Scientist: The target is a conserved protein from Sulfolobaceae: MSLIDIMWKLVNYSIPLANDDFETYLTKDGTITEEGLNLWKDAIKAIREAYSKIDKGDKQSSFKLLSQALEKLNSIKSNKPLPPDAKVRFEEVKNNVSKAIELLKS

The starting design is a minibinder of 64 residues: VAKKRKLTPRRRKRHKRFLKRLAKRVKEKGNDELAEELESVDYDNLDEDKFFELVAKAFEFMSA

This is the structural model for those sequences.
Amino acid sequence: MSLIDIMWKLVNYSIPLANDDFETYLTKDGTITEEGLNLWKDAIKAIREAYSKIDKGDKQSSFKLLSQALEKLNSIKSNKPLPPDAKVRFEEVKNNVSKAIELLKS
Amino acid sequence: VAKKRKLTPRRRKRHKRFLKRLAKRVKEKGNDELAEELESVDYDNLDEDKFFELVAKAFEFMSA
């Protein structure tokens, strides 16, 4: 998939599915702290901004935003293992961000 | 039992919105047949298996 296709998938598919987990049960049952939810929210905001920058051809800003987003995602701590479905959706977001970063390097 | 994974109203709405956006994307890339398939889905009876089948078909096309 191309860079713009990966970013489209992130913004329209991967993030919305994972965000449902974060906003419904991961923070309410204590799996993810409020700090972790804030990191998630900051990360997805940065990803959405990166998508806008890529659409405008600004690869430097998008690389910076995606790198910052991935760092925030990797910093999210859980008090207990994520449920399997939530883990899959969260890992998909991180994997697609990593793929986008790699495409920006090339 | 494994079959109790029913879509919530919120998730069903999100699946519908996503398939409509996906149809537009697929049409922009030149596959009117797949776009029509995505737009003609009965969203009120769409189960999770059918949803992921359609999504996989569309992403396979976009990766070609």

How does it sit on the target?

Colleague: The predictions can't place it with any confidence. All the structures and outcomes here come from computation, not from experiment.

Scientist: Would ordering S40N give me a better binder than I have now?

Colleague: No, an equivalent one is predicted. This swaps one small polar residue for another in the binder's second helix, and the placement remains uncertain. The starting design stays as the parent sequence, the one we build on.

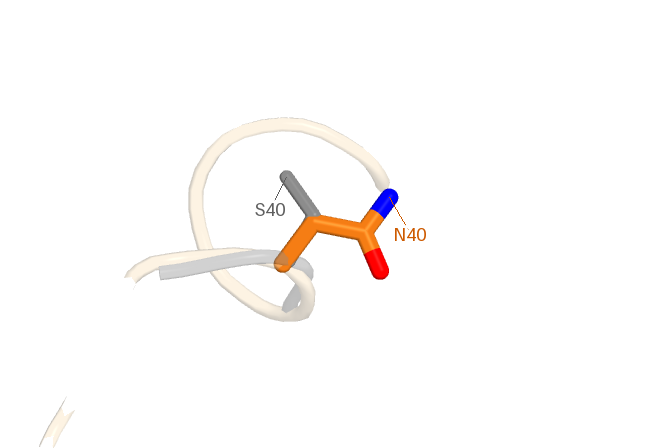
S40N, with the old binder laid onto the new pose, the old side chain gray and the new one orange; target residues, blue in close-ups, are too distant to appear here. These views use one predicted model apiece and draw its polar contacts as dashes; the discussion ignores those that don't recur across predictions.

Scientist: Say whether R14I raises binding.

Colleague: It does in the predictions. The binder now takes a definite position, with I14 in its first helix resting against target P16 and L17. That nonpolar patch probably suits a branched hydrocarbon better than a long, charged arginine. R14I joins the parent sequence.

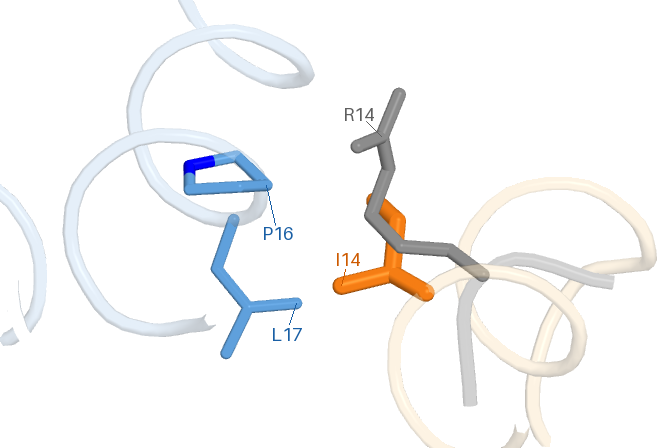
R14I beside target P16 and L17.

Scientist: Briefly: H15F+L22V and binding?

Colleague: The pair is predicted to impair it severely. In the parent's first helix, H15 hydrogen-bonds to target Y13 and lies against Y13 and L17, while L22 meets target W8. The mutant has no reliable placement. Phenylalanine can't make that hydrogen bond and valine has less reach than leucine, so either edit could be responsible.

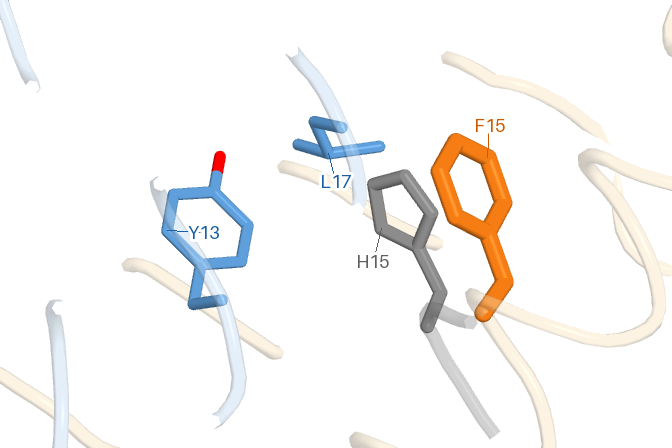
H15F beside target Y13 and L17.

Scientist: Would R11K give me a better binder?

Colleague: Yes, a better one, as modelled. In the first helix, R11 touches target L17 and forms salt bridges with D20 and D21, close to the target's positive R89. K11 keeps all of this and also packs against R89. Elsewhere, binder R10 gains contact with target T24, and binder R25 loses its salt bridge to target D5. Lysine's smaller charged tip may fit this crowded spot more easily. R11K is carried forward.

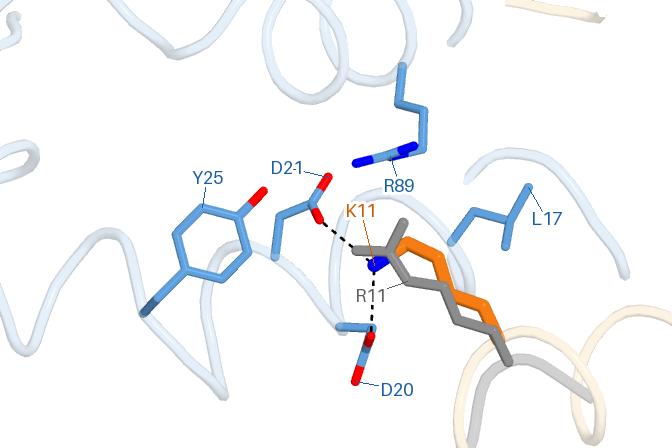
R11K among target L17, D20, D21, Y25 and R89.

Scientist: Does V55S raise binding?

Colleague: It doesn't; predicted binding is flat. Neither valine nor serine at this third-helix position makes lasting contact with the target. The bridge from binder R25 to target D5 returns without evident benefit, and the parent sequence stands.

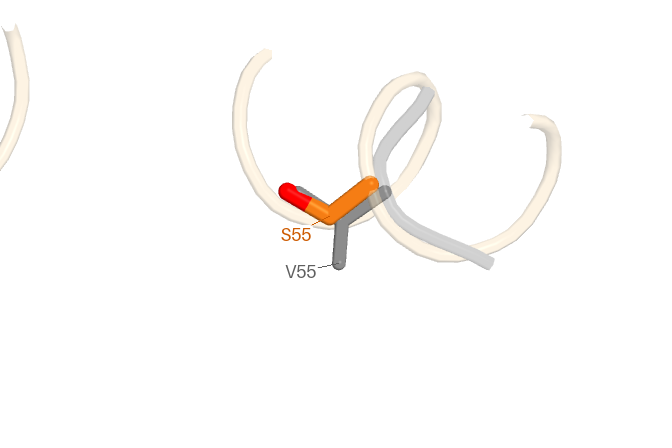
V55S, with no target residue close enough to draw.

Scientist: Briefly: going back with I14R?

Colleague: That sharply impairs computed binding. Arginine trades the packing against target P16 and L17 for a salt bridge to D20. Binder R10 and K11 also lose some packing, though binder R25 and K29 gain bridges to target D5, and binder F52 meets target Y13. The added charge pairs apparently can't replace the nonpolar fit.

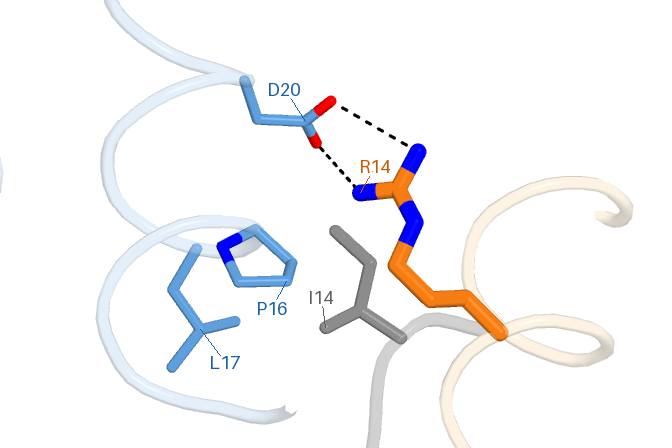
I14R beside target P16, L17 and D20.

Scientist: Would ordering K27R get me a better binder?

Colleague: No, expect an equivalent one. This first-helix position keeps its positive charge, and neither side chain engages the target steadily.

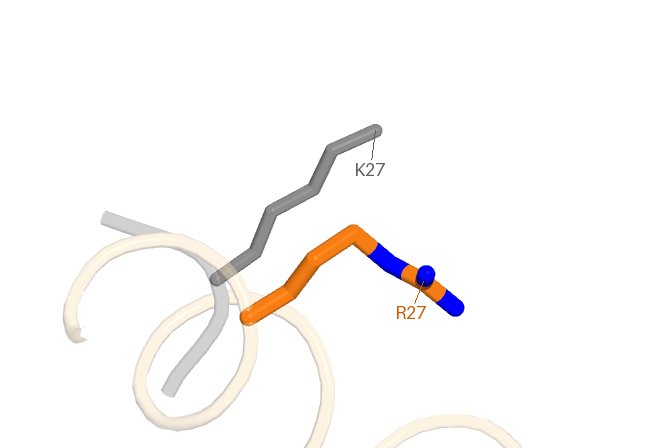
K27R, with no target residue in range.

Scientist: Say whether K29R raises binding.

Colleague: It doesn't; modelled binding is level. This is another conservative swap in the first helix, with no persistent target contact before or after.

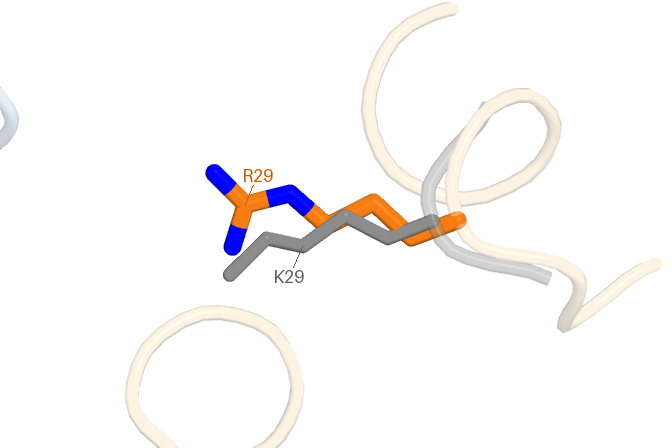
K29R, with no target residue nearby.

Scientist: R21A+K29R and binding?

Colleague: No predicted effect. In the first helix, R21 lies against target W8 and hydrogen-bonds to target N12. Alanine still touches W8 but gives up the bond, which suggests that bond is dispensable. Binder position 29 stays out of the interface, and neither edit is kept.

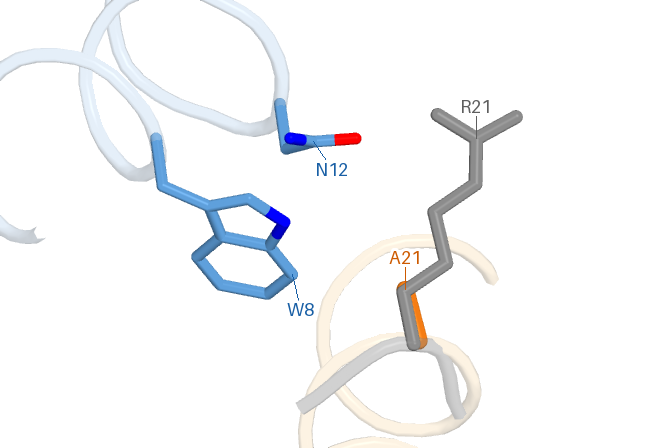
R21A beside target W8 and N12.

Scientist: Would E36D improve on what I have now?

Colleague: No, it is computed to be equivalent. The edit shortens an acidic side chain in the second helix, and neither version has a stable contact with the target.

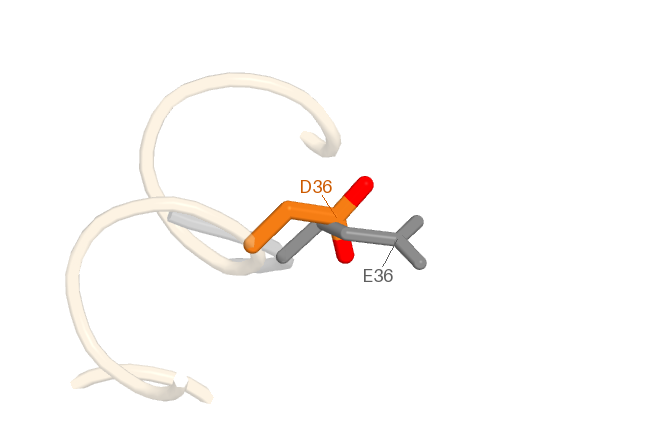
E36D, with no target residue near enough to show.

Scientist: Tell me whether I14H raises binding.

Colleague: It doesn't; it lowers predicted binding greatly. Where isoleucine covers target P16 and L17, histidine leaves the whole binder without a dependable placement. Like arginine, it is more polar and differently shaped, and probably matches that patch poorly.

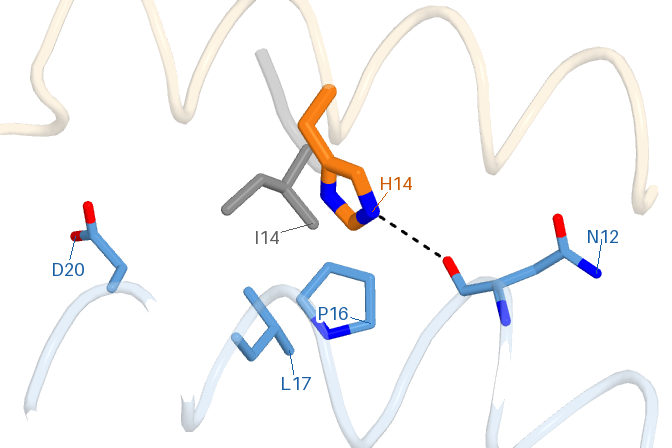
I14H with target N12, P16, L17 and D20.

Scientist: Briefly: F59L and binding?

Colleague: Impairs it, by prediction. From the third helix, F59 spans target M1, D5, W8 and K9, whereas leucine reaches only M1. Binder R10 gains a salt bridge to target E23 and binder F52 settles against target Y13, but these seem not to make up for the broad ring.

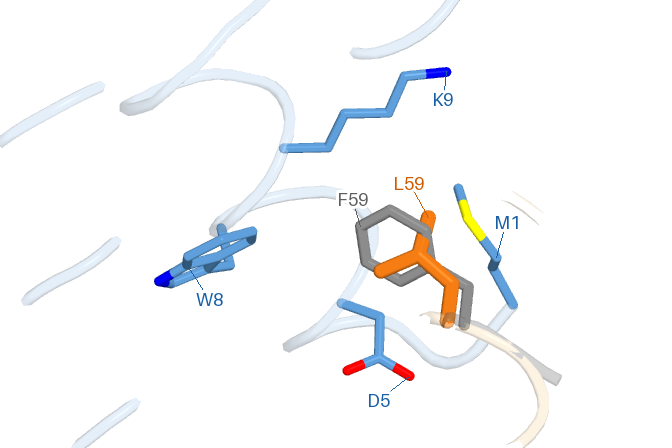
F59L with target M1, D5, W8 and K9.

Scientist: Would ordering F59Y give me a better binder?

Colleague: No, a worse one is expected. Tyrosine only grazes the target residues that phenylalanine sits against. Binder S63 loses its hydrogen bond to target D5, while binder R25 regains its bridge there. The added hydroxyl may keep the ring from seating properly.

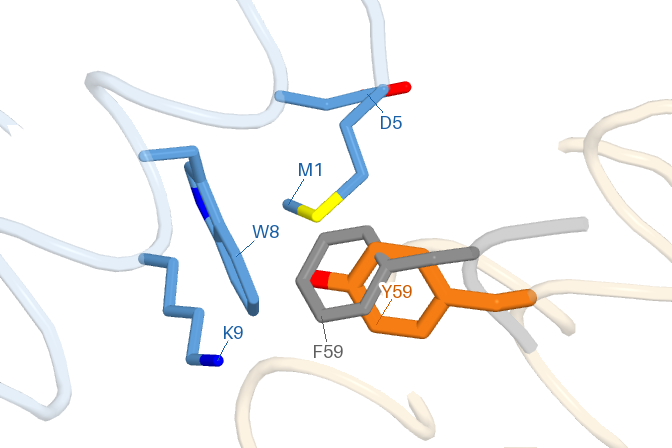
F59Y with target M1, D5, W8 and K9.

Scientist: Say whether F52W+F59G raises binding.

Colleague: It doesn't; modelled binding falls. In the third helix, W52 makes fuller contact with target Y13, which F52 only brushes. But G59 has no side chain to cover target M1, D5, W8 and K9. Target D5 again loses binder S63 and gains binder R25. Removing the ring is the likely cost, given the other edits at 59, though tryptophan's own effect is unknown.

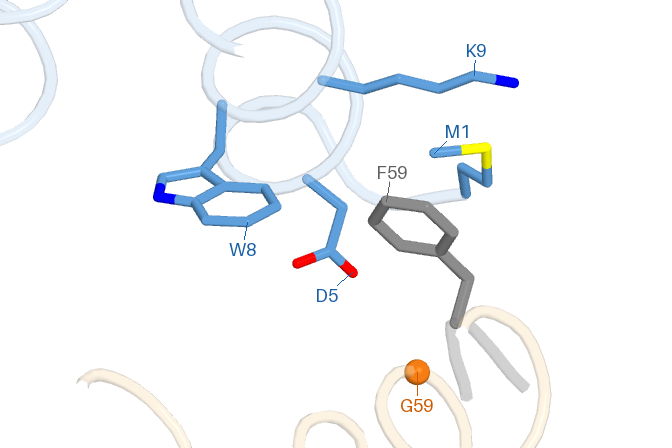
F59G with target M1, D5, W8 and K9.

Scientist: In short: Y43E+V55S and binding?

Colleague: The pair improves it in the predictions. Neither binder position, 43 in a loop or 55 in the third helix, holds a target contact before or after, so the contacts don't explain the gain. V55S alone is neutral on the same parent, which points to Y43E or to the combination. Both enter the parent sequence.

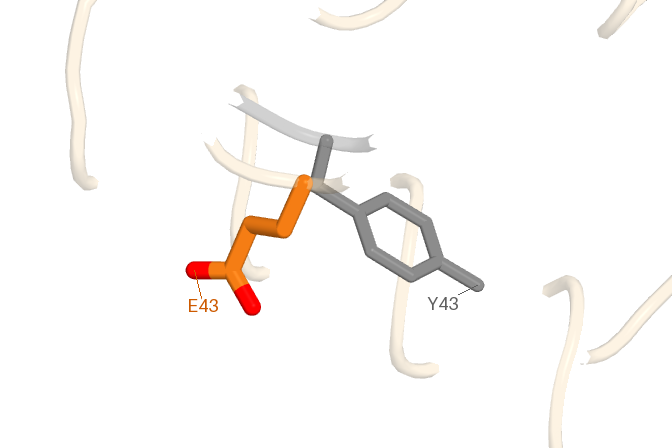
Y43E, with no target residue in range.

Scientist: Would I14R+S63A give me a better binder than that?

Colleague: No, a far worse one, as computed. R14 again forms a salt bridge to target D20, in place of isoleucine's packing against P16, L17 and D20. In the third helix, S63 skims target D5, whereas A63 rests on target M1. The binder shifts: its K29 reaches target D5 and its F52 meets target Y13 and L17, while its R10 lets go of target D20 and its K11 of target L17. I14R is the likely cause, since it does similar harm alone.

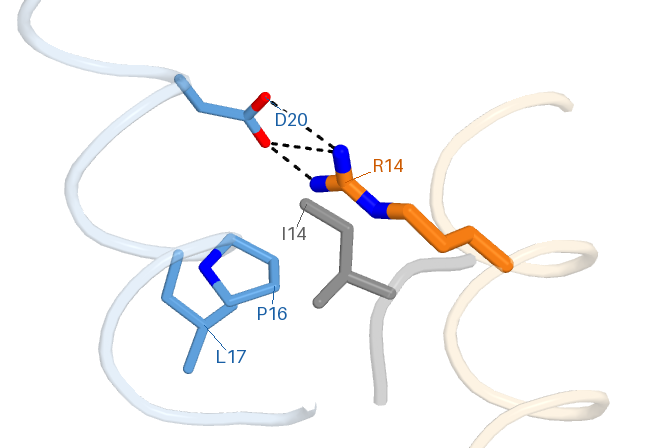
I14R with target P16, L17 and D20.

Scientist: Does E48A raise binding?

Colleague: It doesn't; it is predicted to lower it. Neither glutamate nor alanine at this third-helix position touches the target consistently, so the interface offers no explanation.

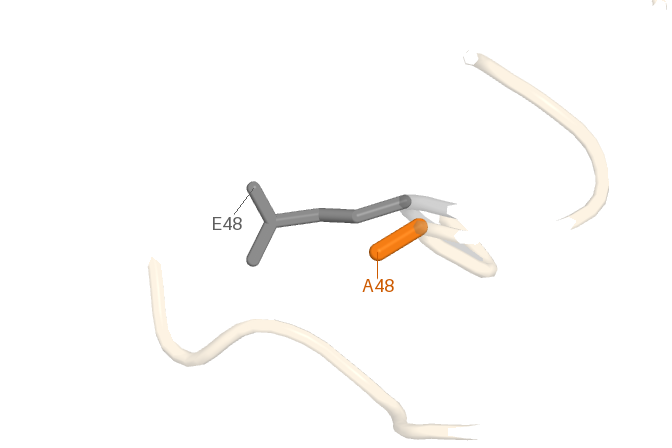
E48A, with no target residue nearby.

Scientist: Briefly: E28A+K29R and binding?

Colleague: They impair modelled binding badly. Both first-helix positions lack steady target contacts in parent and mutant alike, leaving the drop unexplained. K29R is neutral on an earlier parent, so suspicion falls on E28A, but no mutant carries that edit alone.

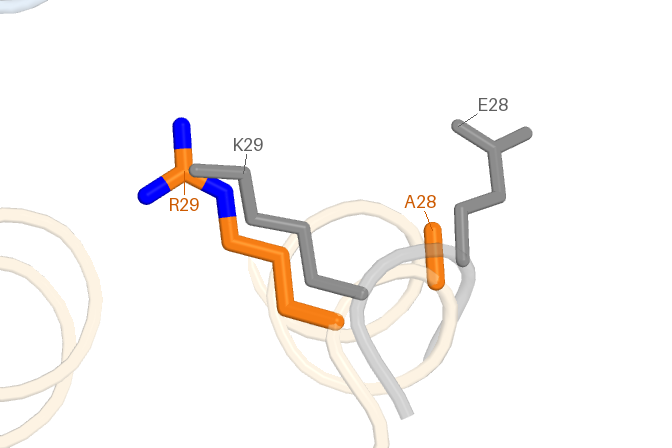
E28A+K29R, with no target residue close enough to draw.

Scientist: Which design comes out best overall?

Colleague: The one carrying R11K+R14I+Y43E+V55S. It has a confidently modelled interface and is predicted to bind far better than the start: VAKKRKLTPRKRKIHKRFLKRLAKRVKEKGNDELAEELESVDEDNLDEDKFFELSAKAFEFMSA

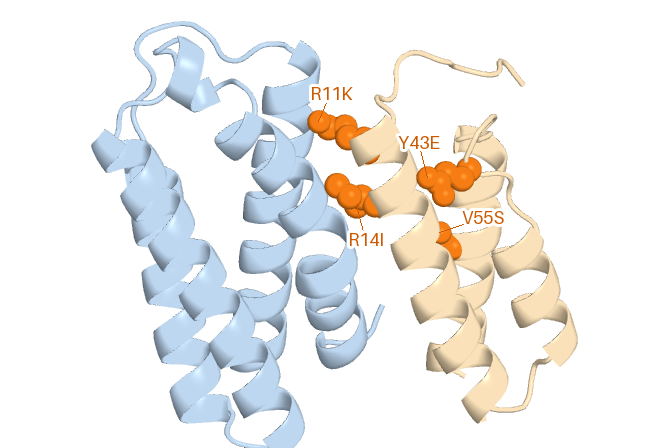
The whole final complex, with the target pale blue, the binder pale orange and the side chains that differ from the start as orange spheres.

Scientist: So what does this target want from a binder?

Colleague: The predictions favor two nonpolar anchors: isoleucine at binder position 14, over target P16 and L17, and phenylalanine at 59, against target M1, D5 and W8. Between them, binder F18, R21, L22 and R25 gather around target W8, while binder H15, F18 and F51 meet target Y13, with H15 supplying a hydrogen bond. Positive side chains suit the target's acidic patch: binder R10 pairs with D20, and binder K11, preferred over arginine, with both D20 and D21.

They argue against arginine or histidine at binder position 14, even for an extra salt bridge, against a smaller side chain or an added hydroxyl at 59, and against H15F+L22V. Away from the interface, conservative swaps change little, but the binder's acidic residues may matter. The predictions favor keeping E48, probably E28, and E43 together with S55, for reasons the contacts don't reveal.